A binder that settles on an exposed protein surface must displace water from polar groups and repay that cost with a close fit and new interactions. The target here is the molecular chaperone Hsp20, at a site made of strands, loops and a little helix, and the binder is a nanobody. All structures and binding effects described here are computed predictions rather than measurements.

Target sequence: MIRELGRSLGNTVMETVGRAASRVQERRPLPVDLLESEDAFLAVFDAPGATSSDVQVRFDDDAVEVRIDRFRDFYEGFEMLVPGRGLSLDGRVSLPEDAAVDPDEADATLRRNGTLEVRIPKDGDESEMHVEAESTDIEDIEESTETTEDTDAPEA

Starting nanobody: QVQLQESGGGLVAAGGSLRLSCAASGNTSGLNVMGWYRQAPGKERELVASITYGGSTNYADSVKGRFTISRDNAKNTVYLAMASLKPEDTAVYYCAATKWLLLSDGPPPESWYDYWGQGTQVTVSS

Modelled complex:
Amino acid sequence: MIRELGRSLGNTVMETVGRAASRVQERRPLPVDLLESEDAFLAVFDAPGATSSDVQVRFDDDAVEVRIDRFRDFYEGFEMLVPGRGLSLDGRVSLPEDAAVDPDEADATLRRNGTLEVRIPKDGDESEMHVEAESTDIEDIEESTETTEDTDAPEA
Amino acid sequence: QVQLQESGGGLVAAGGSLRLSCAASGNTSGLNVMGWYRQAPGKERELVASITYGGSTNYADSVKGRFTISRDNAKNTVYLAMASLKPEDTAVYYCAATKWLLLSDGPPPESWYDYWGQGTQVTVSS
């Protein structure tokens, strides 16, 4: 009986198929949706099997780029037969040509379901944060805490 | 294409101070992290300090309490104020920057920095 020879050939075939599949996945760009609202663009990438430390996101040349460098977990007592998962994955989506955006205020969220959401605000209103501190504070000062007993007497 | 220009290096006596500057030019939108690395002769390059666009900082243990990193986002310039300098701080100091956005706490790995300055020599004599 040469069961060990047949098993060895079967293992070699499985490993070869696995490595081919992993290369195909690594060459294909991550799927992405691009959405637009009044004040922002949202890029939604597939980010399978990644933790936050595996994911890099950037905005450059009017495009959102994603890079995932993920690792296989170690499973004690198990042997790898089919290494079929790609480990280095990439994605990219270009914004519309005339988009005016503020990439410095961009943020990204990795959802538990493996979805990566990258939000890029549109230009112009993103200095609101220090304008809001000045304008809104005037309103807040008058309304936030002081009992208006000095002034609400008129409803009296 | 981002260009980084360091300045402020030089020779200083032990216990002295220096302030390094690094100005970024070119397509500087989205420079999420800027920082300083240093390389002493015969040693590997090491992180000194990094700062995010939002102001979060990280420091090497060997420089905590002596060095301060700061950033002027309007000028796309990062600074390293170095005080209480020691001879072991002698190195070439490199400015580095990246547009990669951090999703986790802590400094980015060195391999994430896409843009590097030419380096400026800091020599601390005893």

Residues are numbered sequentially along each chain, not by an antibody scheme. Each mutant is made from, and compared with, the best design so far, called the incumbent.

The binder with Asp114Glu is predicted to outbind the starting design. With aspartate at this CDR3 position, the nanobody cannot be placed reliably on the target; with glutamate, it forms a salt bridge to target Arg58. The charge is unchanged, so the extra methylene probably supplies the necessary reach. This mutant becomes the incumbent.

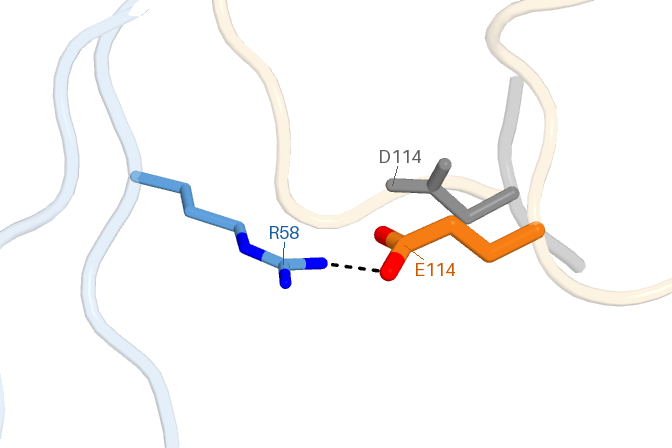
Asp114Glu beside target Arg58, with the old side chain gray, the new one orange and the target residue blue. Throughout, dashed lines are the polar contacts of just the one model drawn; the text follows the consensus of the predictions, so the two can differ.

No effect on affinity is expected from Tyr115Arg, next along CDR3. The tyrosine only grazes target Asp60, and the arginine, despite its complementary charge, finds no lasting partner. The incumbent stays.

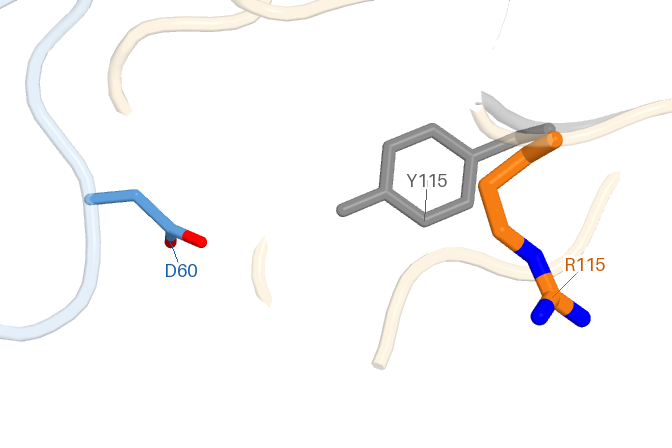
Tyr115Arg beside target Asp60.

Evaluated next, Tyr53Ser in CDR2 is predicted to bind more weakly than the incumbent. The tyrosine rests against target Asp104, a loop residue, whereas serine makes no stable contact, presumably because it is too short. Tyr53 is kept.

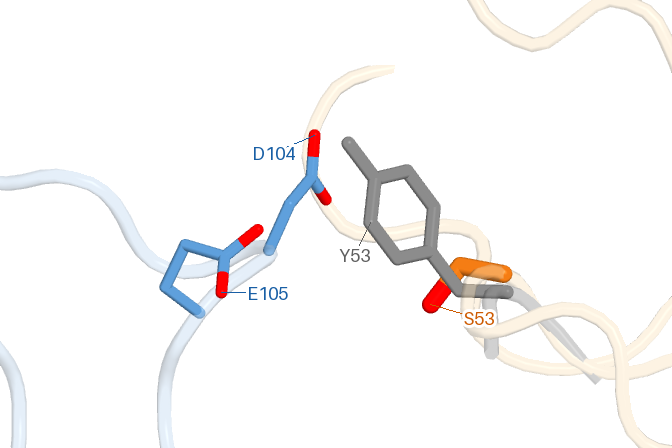
Tyr53Ser with target Asp104 and Glu105.

Think of Glu114Tyr as a large downgrade to predicted binding. A neutral ring cannot form the salt bridge to target Arg58, and the mutant has no dependable binding mode. Taken with the aspartate result, this suggests that the position needs both charge and length, and Glu114 remains.

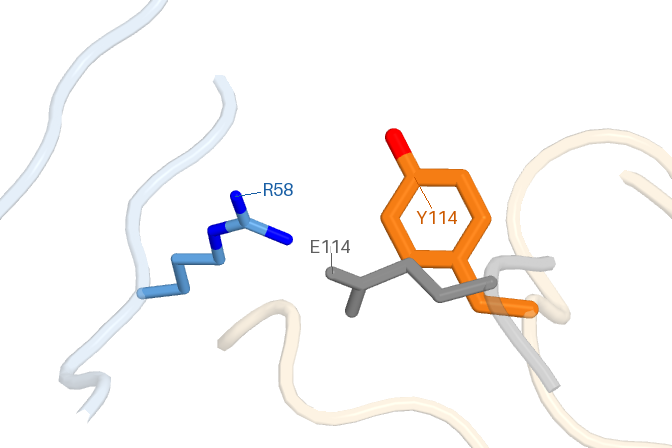
Glu114Tyr beside target Arg58.

Ser104Lys, in CDR3, weakens modelled affinity for the target. The serine nestles against the target's helical Ser52 and Ser53, and its backbone hydrogen-bonds to that of Ser52. Lysine retains only the contact with Ser53, perhaps because a longer side chain prevents so close an approach. The mutation is dropped.

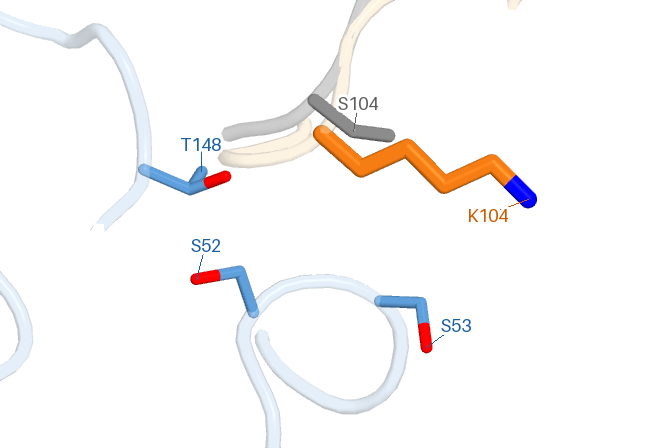
Ser104Lys with target Ser52 and Ser53, the old binder overlaid on the new pose.

Consider Trp100Arg, also in CDR3: relative to the incumbent, computed affinity is sharply lowered. The indole lies across the target's strands, covering Gln56, Val57, Arg58, Glu65, Val66 and Arg67. With arginine, no convincing complex emerges, plausibly because a broad ring is lost and a positive charge arrives beside the target's arginines. Trp100 stays.

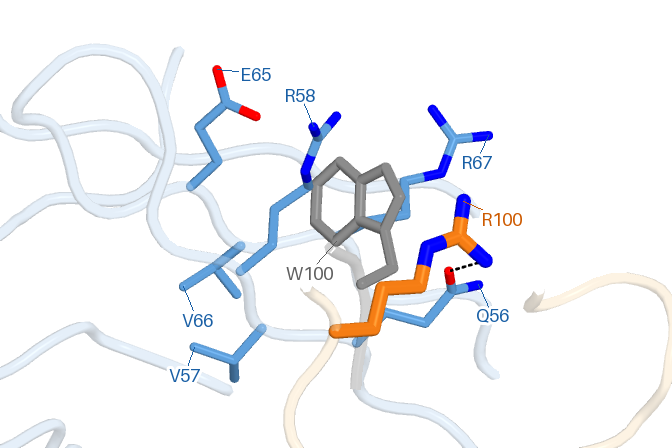
Trp100Arg with target Gln56 to Arg58 and Glu65 to Arg67.

The binder with Leu103Glu is predicted to underperform the incumbent by a wide margin. This CDR3 leucine fits against target Ser52, Val55, Val57 and Ala108 and shares a backbone hydrogen bond with Val55. The glutamate mutant cannot be positioned with confidence and is discarded. Burying a carboxylate among mostly nonpolar groups probably strips away its water with little in return.

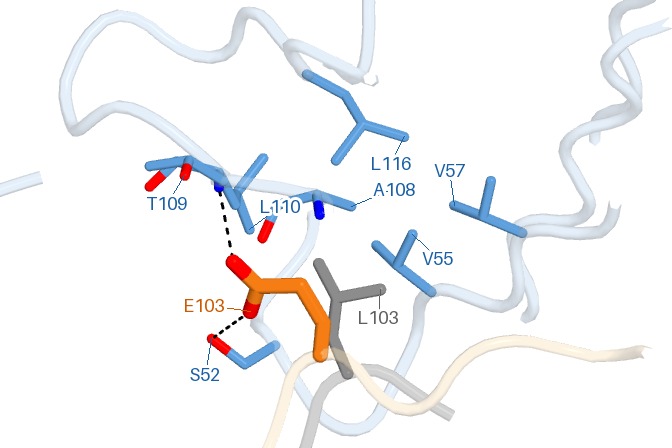
Leu103Glu with target residues including Ser52, Val55, Val57 and Ala108.

The expected effect of Ser29Phe on affinity is strongly detrimental. This CDR1 serine merely brushes target Pro103 and Asp104, yet phenylalanine leaves the whole binding mode uncertain. Such faint contacts do not explain the loss, although the ring may crowd the interface or reshape the loop. Ser29 is retained.

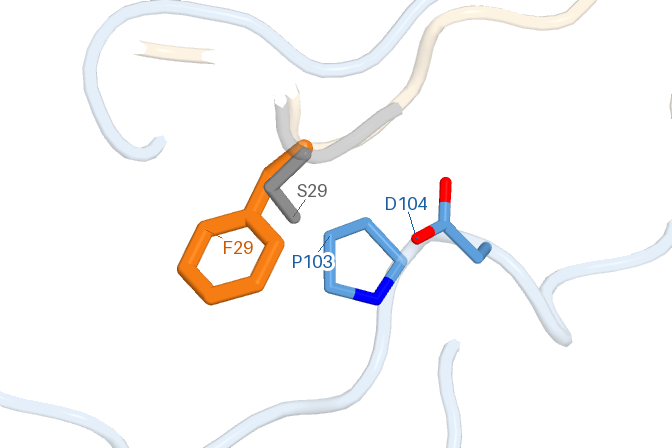
Ser29Phe with target Pro103 and Asp104.

The Trp112Ser mutant is predicted to bind far more strongly than the incumbent. Where the CDR3 tryptophan leans on target Gln56, serine hydrogen-bonds to it, and binder Leu102 gains contact with target Ser53. The small polar side chain may let the loop settle more snugly. This mutant, which also carries Glu114, is the new incumbent.

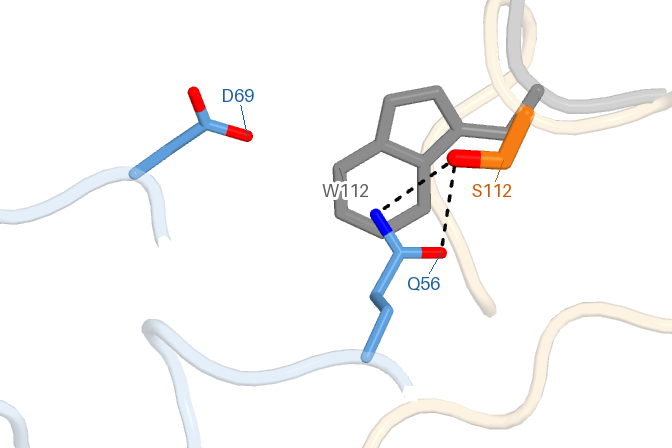
Trp112Ser with target Gln56 and Asp69.

Pro108Leu, in CDR3, counts as an upgrade to modelled binding. Proline scarcely reaches target Gln56, while leucine packs against it. Binder Leu102 gives up its own contact with Gln56, and binder Asn27 loses a hydrogen bond to target Asp60, but the new packing, or release from proline's rigid ring, apparently outweighs these losses. Leu108 is carried forward.

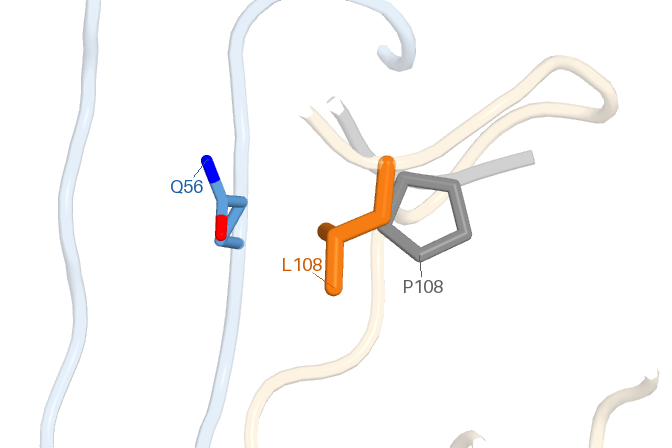
Pro108Leu beside target Gln56.

Leu102Tyr weakens predicted affinity. This CDR3 residue trades contact with target Ser53 for contact with Gln56, and the backbone hydrogen bond between binder Ser104 and target Ser52 disappears. The ring seems to draw the loop away from the helix, and Leu102 is kept.

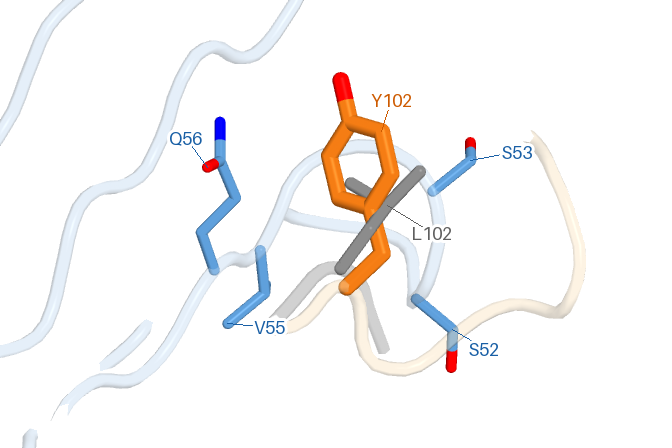
Leu102Tyr with target Ser52, Ser53, Val55 and Gln56.

Consider Ser112Tyr, for which expected affinity is lower than the incumbent's. Tyrosine preserves a hydrogen bond to target Gln56, adds another to Asp69, and lies against Gln56 and Arg67. However, binder Leu108 loses its hold on Gln56. Both aromatic residues tried here fare worse than serine, which suggests that bulk hinders neighboring residues even when it adds contacts of its own. Ser112 stays.

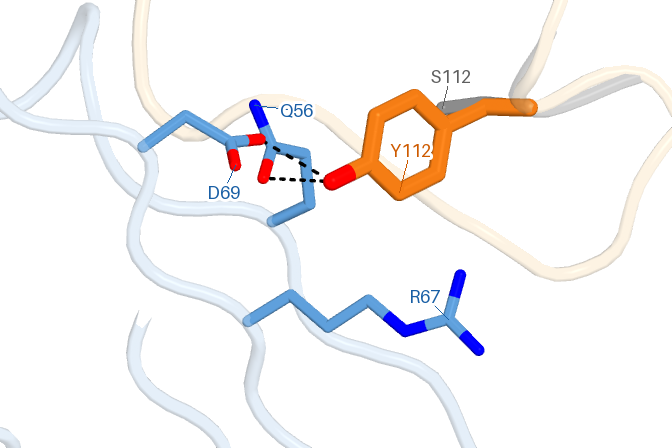
Ser112Tyr with target Gln56, Arg67 and Asp69, the old binder overlaid on the new pose.

The binder with Leu103Tyr falls far below the incumbent in computed affinity. Tyrosine keeps the backbone bond to target Val55 and extends to Thr109 and Leu110, hydrogen-bonding to the latter's backbone. Yet it loses target Val57, and binder Leu102 parts from target Ser53. The ring probably fits this nonpolar patch less well than leucine, which is retained.

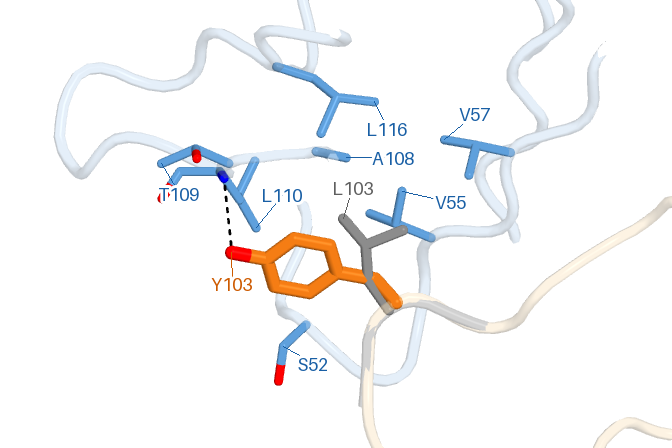
Leu103Tyr with target residues including Val55, Val57, Thr109 and Leu110.

The predicted effect of Trp100Phe on affinity is detrimental. Phenylalanine still covers target Gln56, Val57, Arg58 and Arg67, but no longer meets Glu65 or Val66. A smaller aromatic ring appears to do only part of the indole's job, and the incumbent stands.

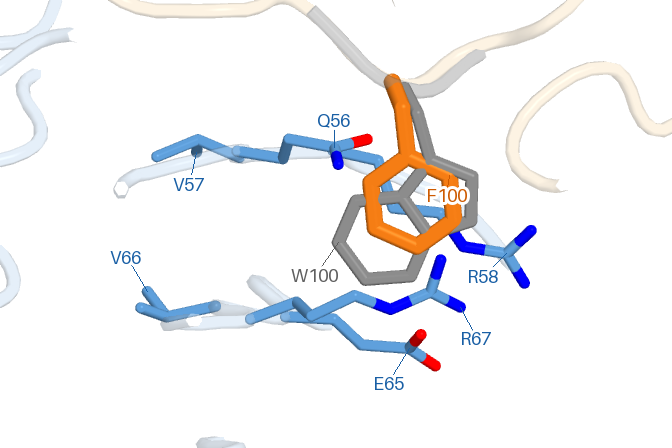
Trp100Phe with target Gln56 to Arg58 and Glu65 to Arg67.

The Tyr115Phe mutant is expected to bind about as strongly as the incumbent. Removing the hydroxyl costs only a glancing contact with target Asp60. Since arginine is also tolerated, this side chain probably contributes little to the interface. The incumbent keeps Tyr115.

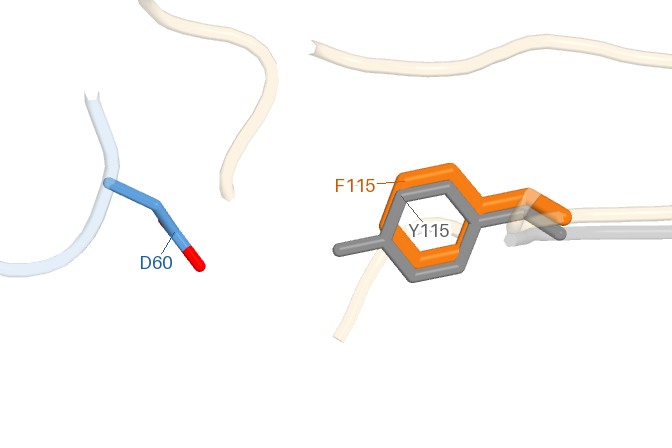
Tyr115Phe beside target Asp60.

Think of Ser104Ile as a severe downgrade to modelled binding. Isoleucine still touches target Ser52 and Ser53 but, like lysine, forfeits the backbone hydrogen bond to Ser52. Branching close to the main chain may make its bulk especially hard to accommodate. Ser104 remains.

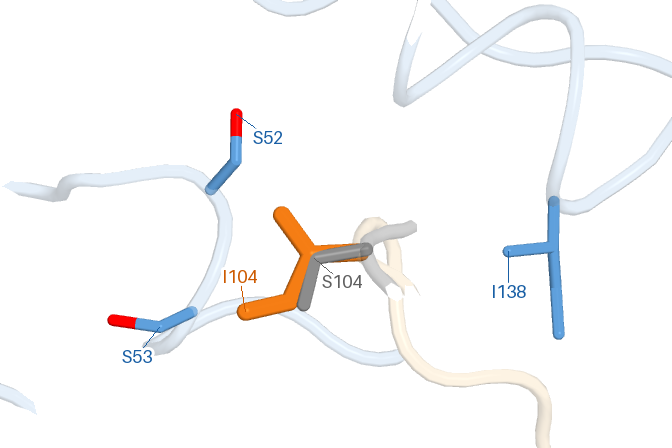
Ser104Ile with target Ser52 and Ser53, the old binder overlaid on the new pose.

Gly30Leu, in CDR1, weakens computed affinity for the target. The glycine backbone hydrogen-bonds to target Asp104; leucine instead presses against Pro103 and Asp104, and the nanobody shifts on the target. Glycine's small size or flexibility probably permits that bond, and the mutation is not adopted.

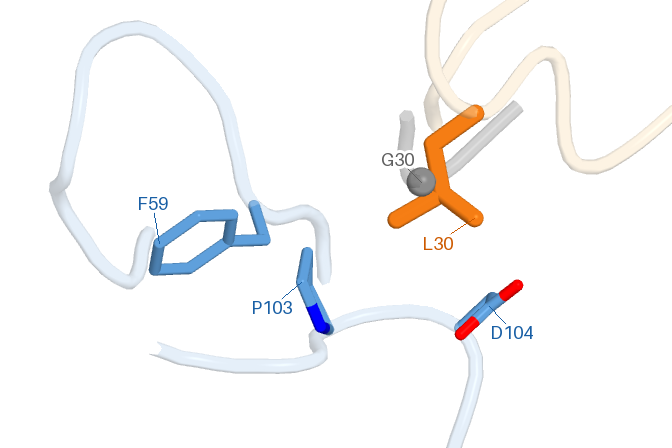
Gly30Leu with target Phe59, Pro103 and Asp104.

The best design overall is Pro108Leu + Trp112Ser + Asp114Glu. It is predicted to bind far better than the starting nanobody, and its interface is modelled with confidence.

Final sequence: QVQLQESGGGLVAAGGSLRLSCAASGNTSGLNVMGWYRQAPGKERELVASITYGGSTNYADSVKGRFTISRDNAKNTVYLAMASLKPEDTAVYYCAATKWLLLSDGPLPESSYEYWGQGTQVTVSS

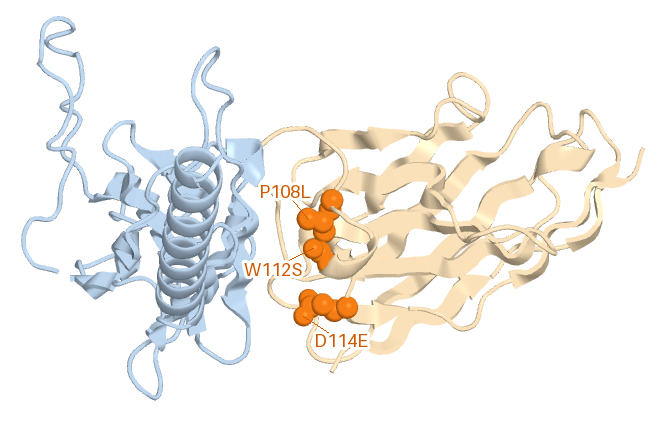
The final complex, with the target pale blue, the binder pale orange and side chains that differ from the start as orange spheres.

The predictions favor a binder whose CDR3 pairs with the target backbone, through hydrogen bonds from binder Leu101, Leu103 and Ser104 to target Val57, Val55 and Ser52, respectively. Along this stretch they prefer a broad tryptophan at 100, leucines at 102 and 103, and a small serine at 104. Target Gln56 is best met by leucine at binder position 108 and a small hydrogen-bonding residue at 112. Salt bridges join binder Glu114 to target Arg58 and binder Lys99, which is never varied, to target Asp60, while binder Gly30 and Tyr53 hold target Asp104.

The same predictions argue against bulky replacements at binder positions 29, 30, 102, 104 and 112, a positive charge or smaller ring at 100, an acid or aromatic ring at 103, a short side chain at 53, and loss of reach or charge at 114. Position 115 appears permissive. On this surface, a new contact seems worthwhile only when it outweighs what it disturbs nearby.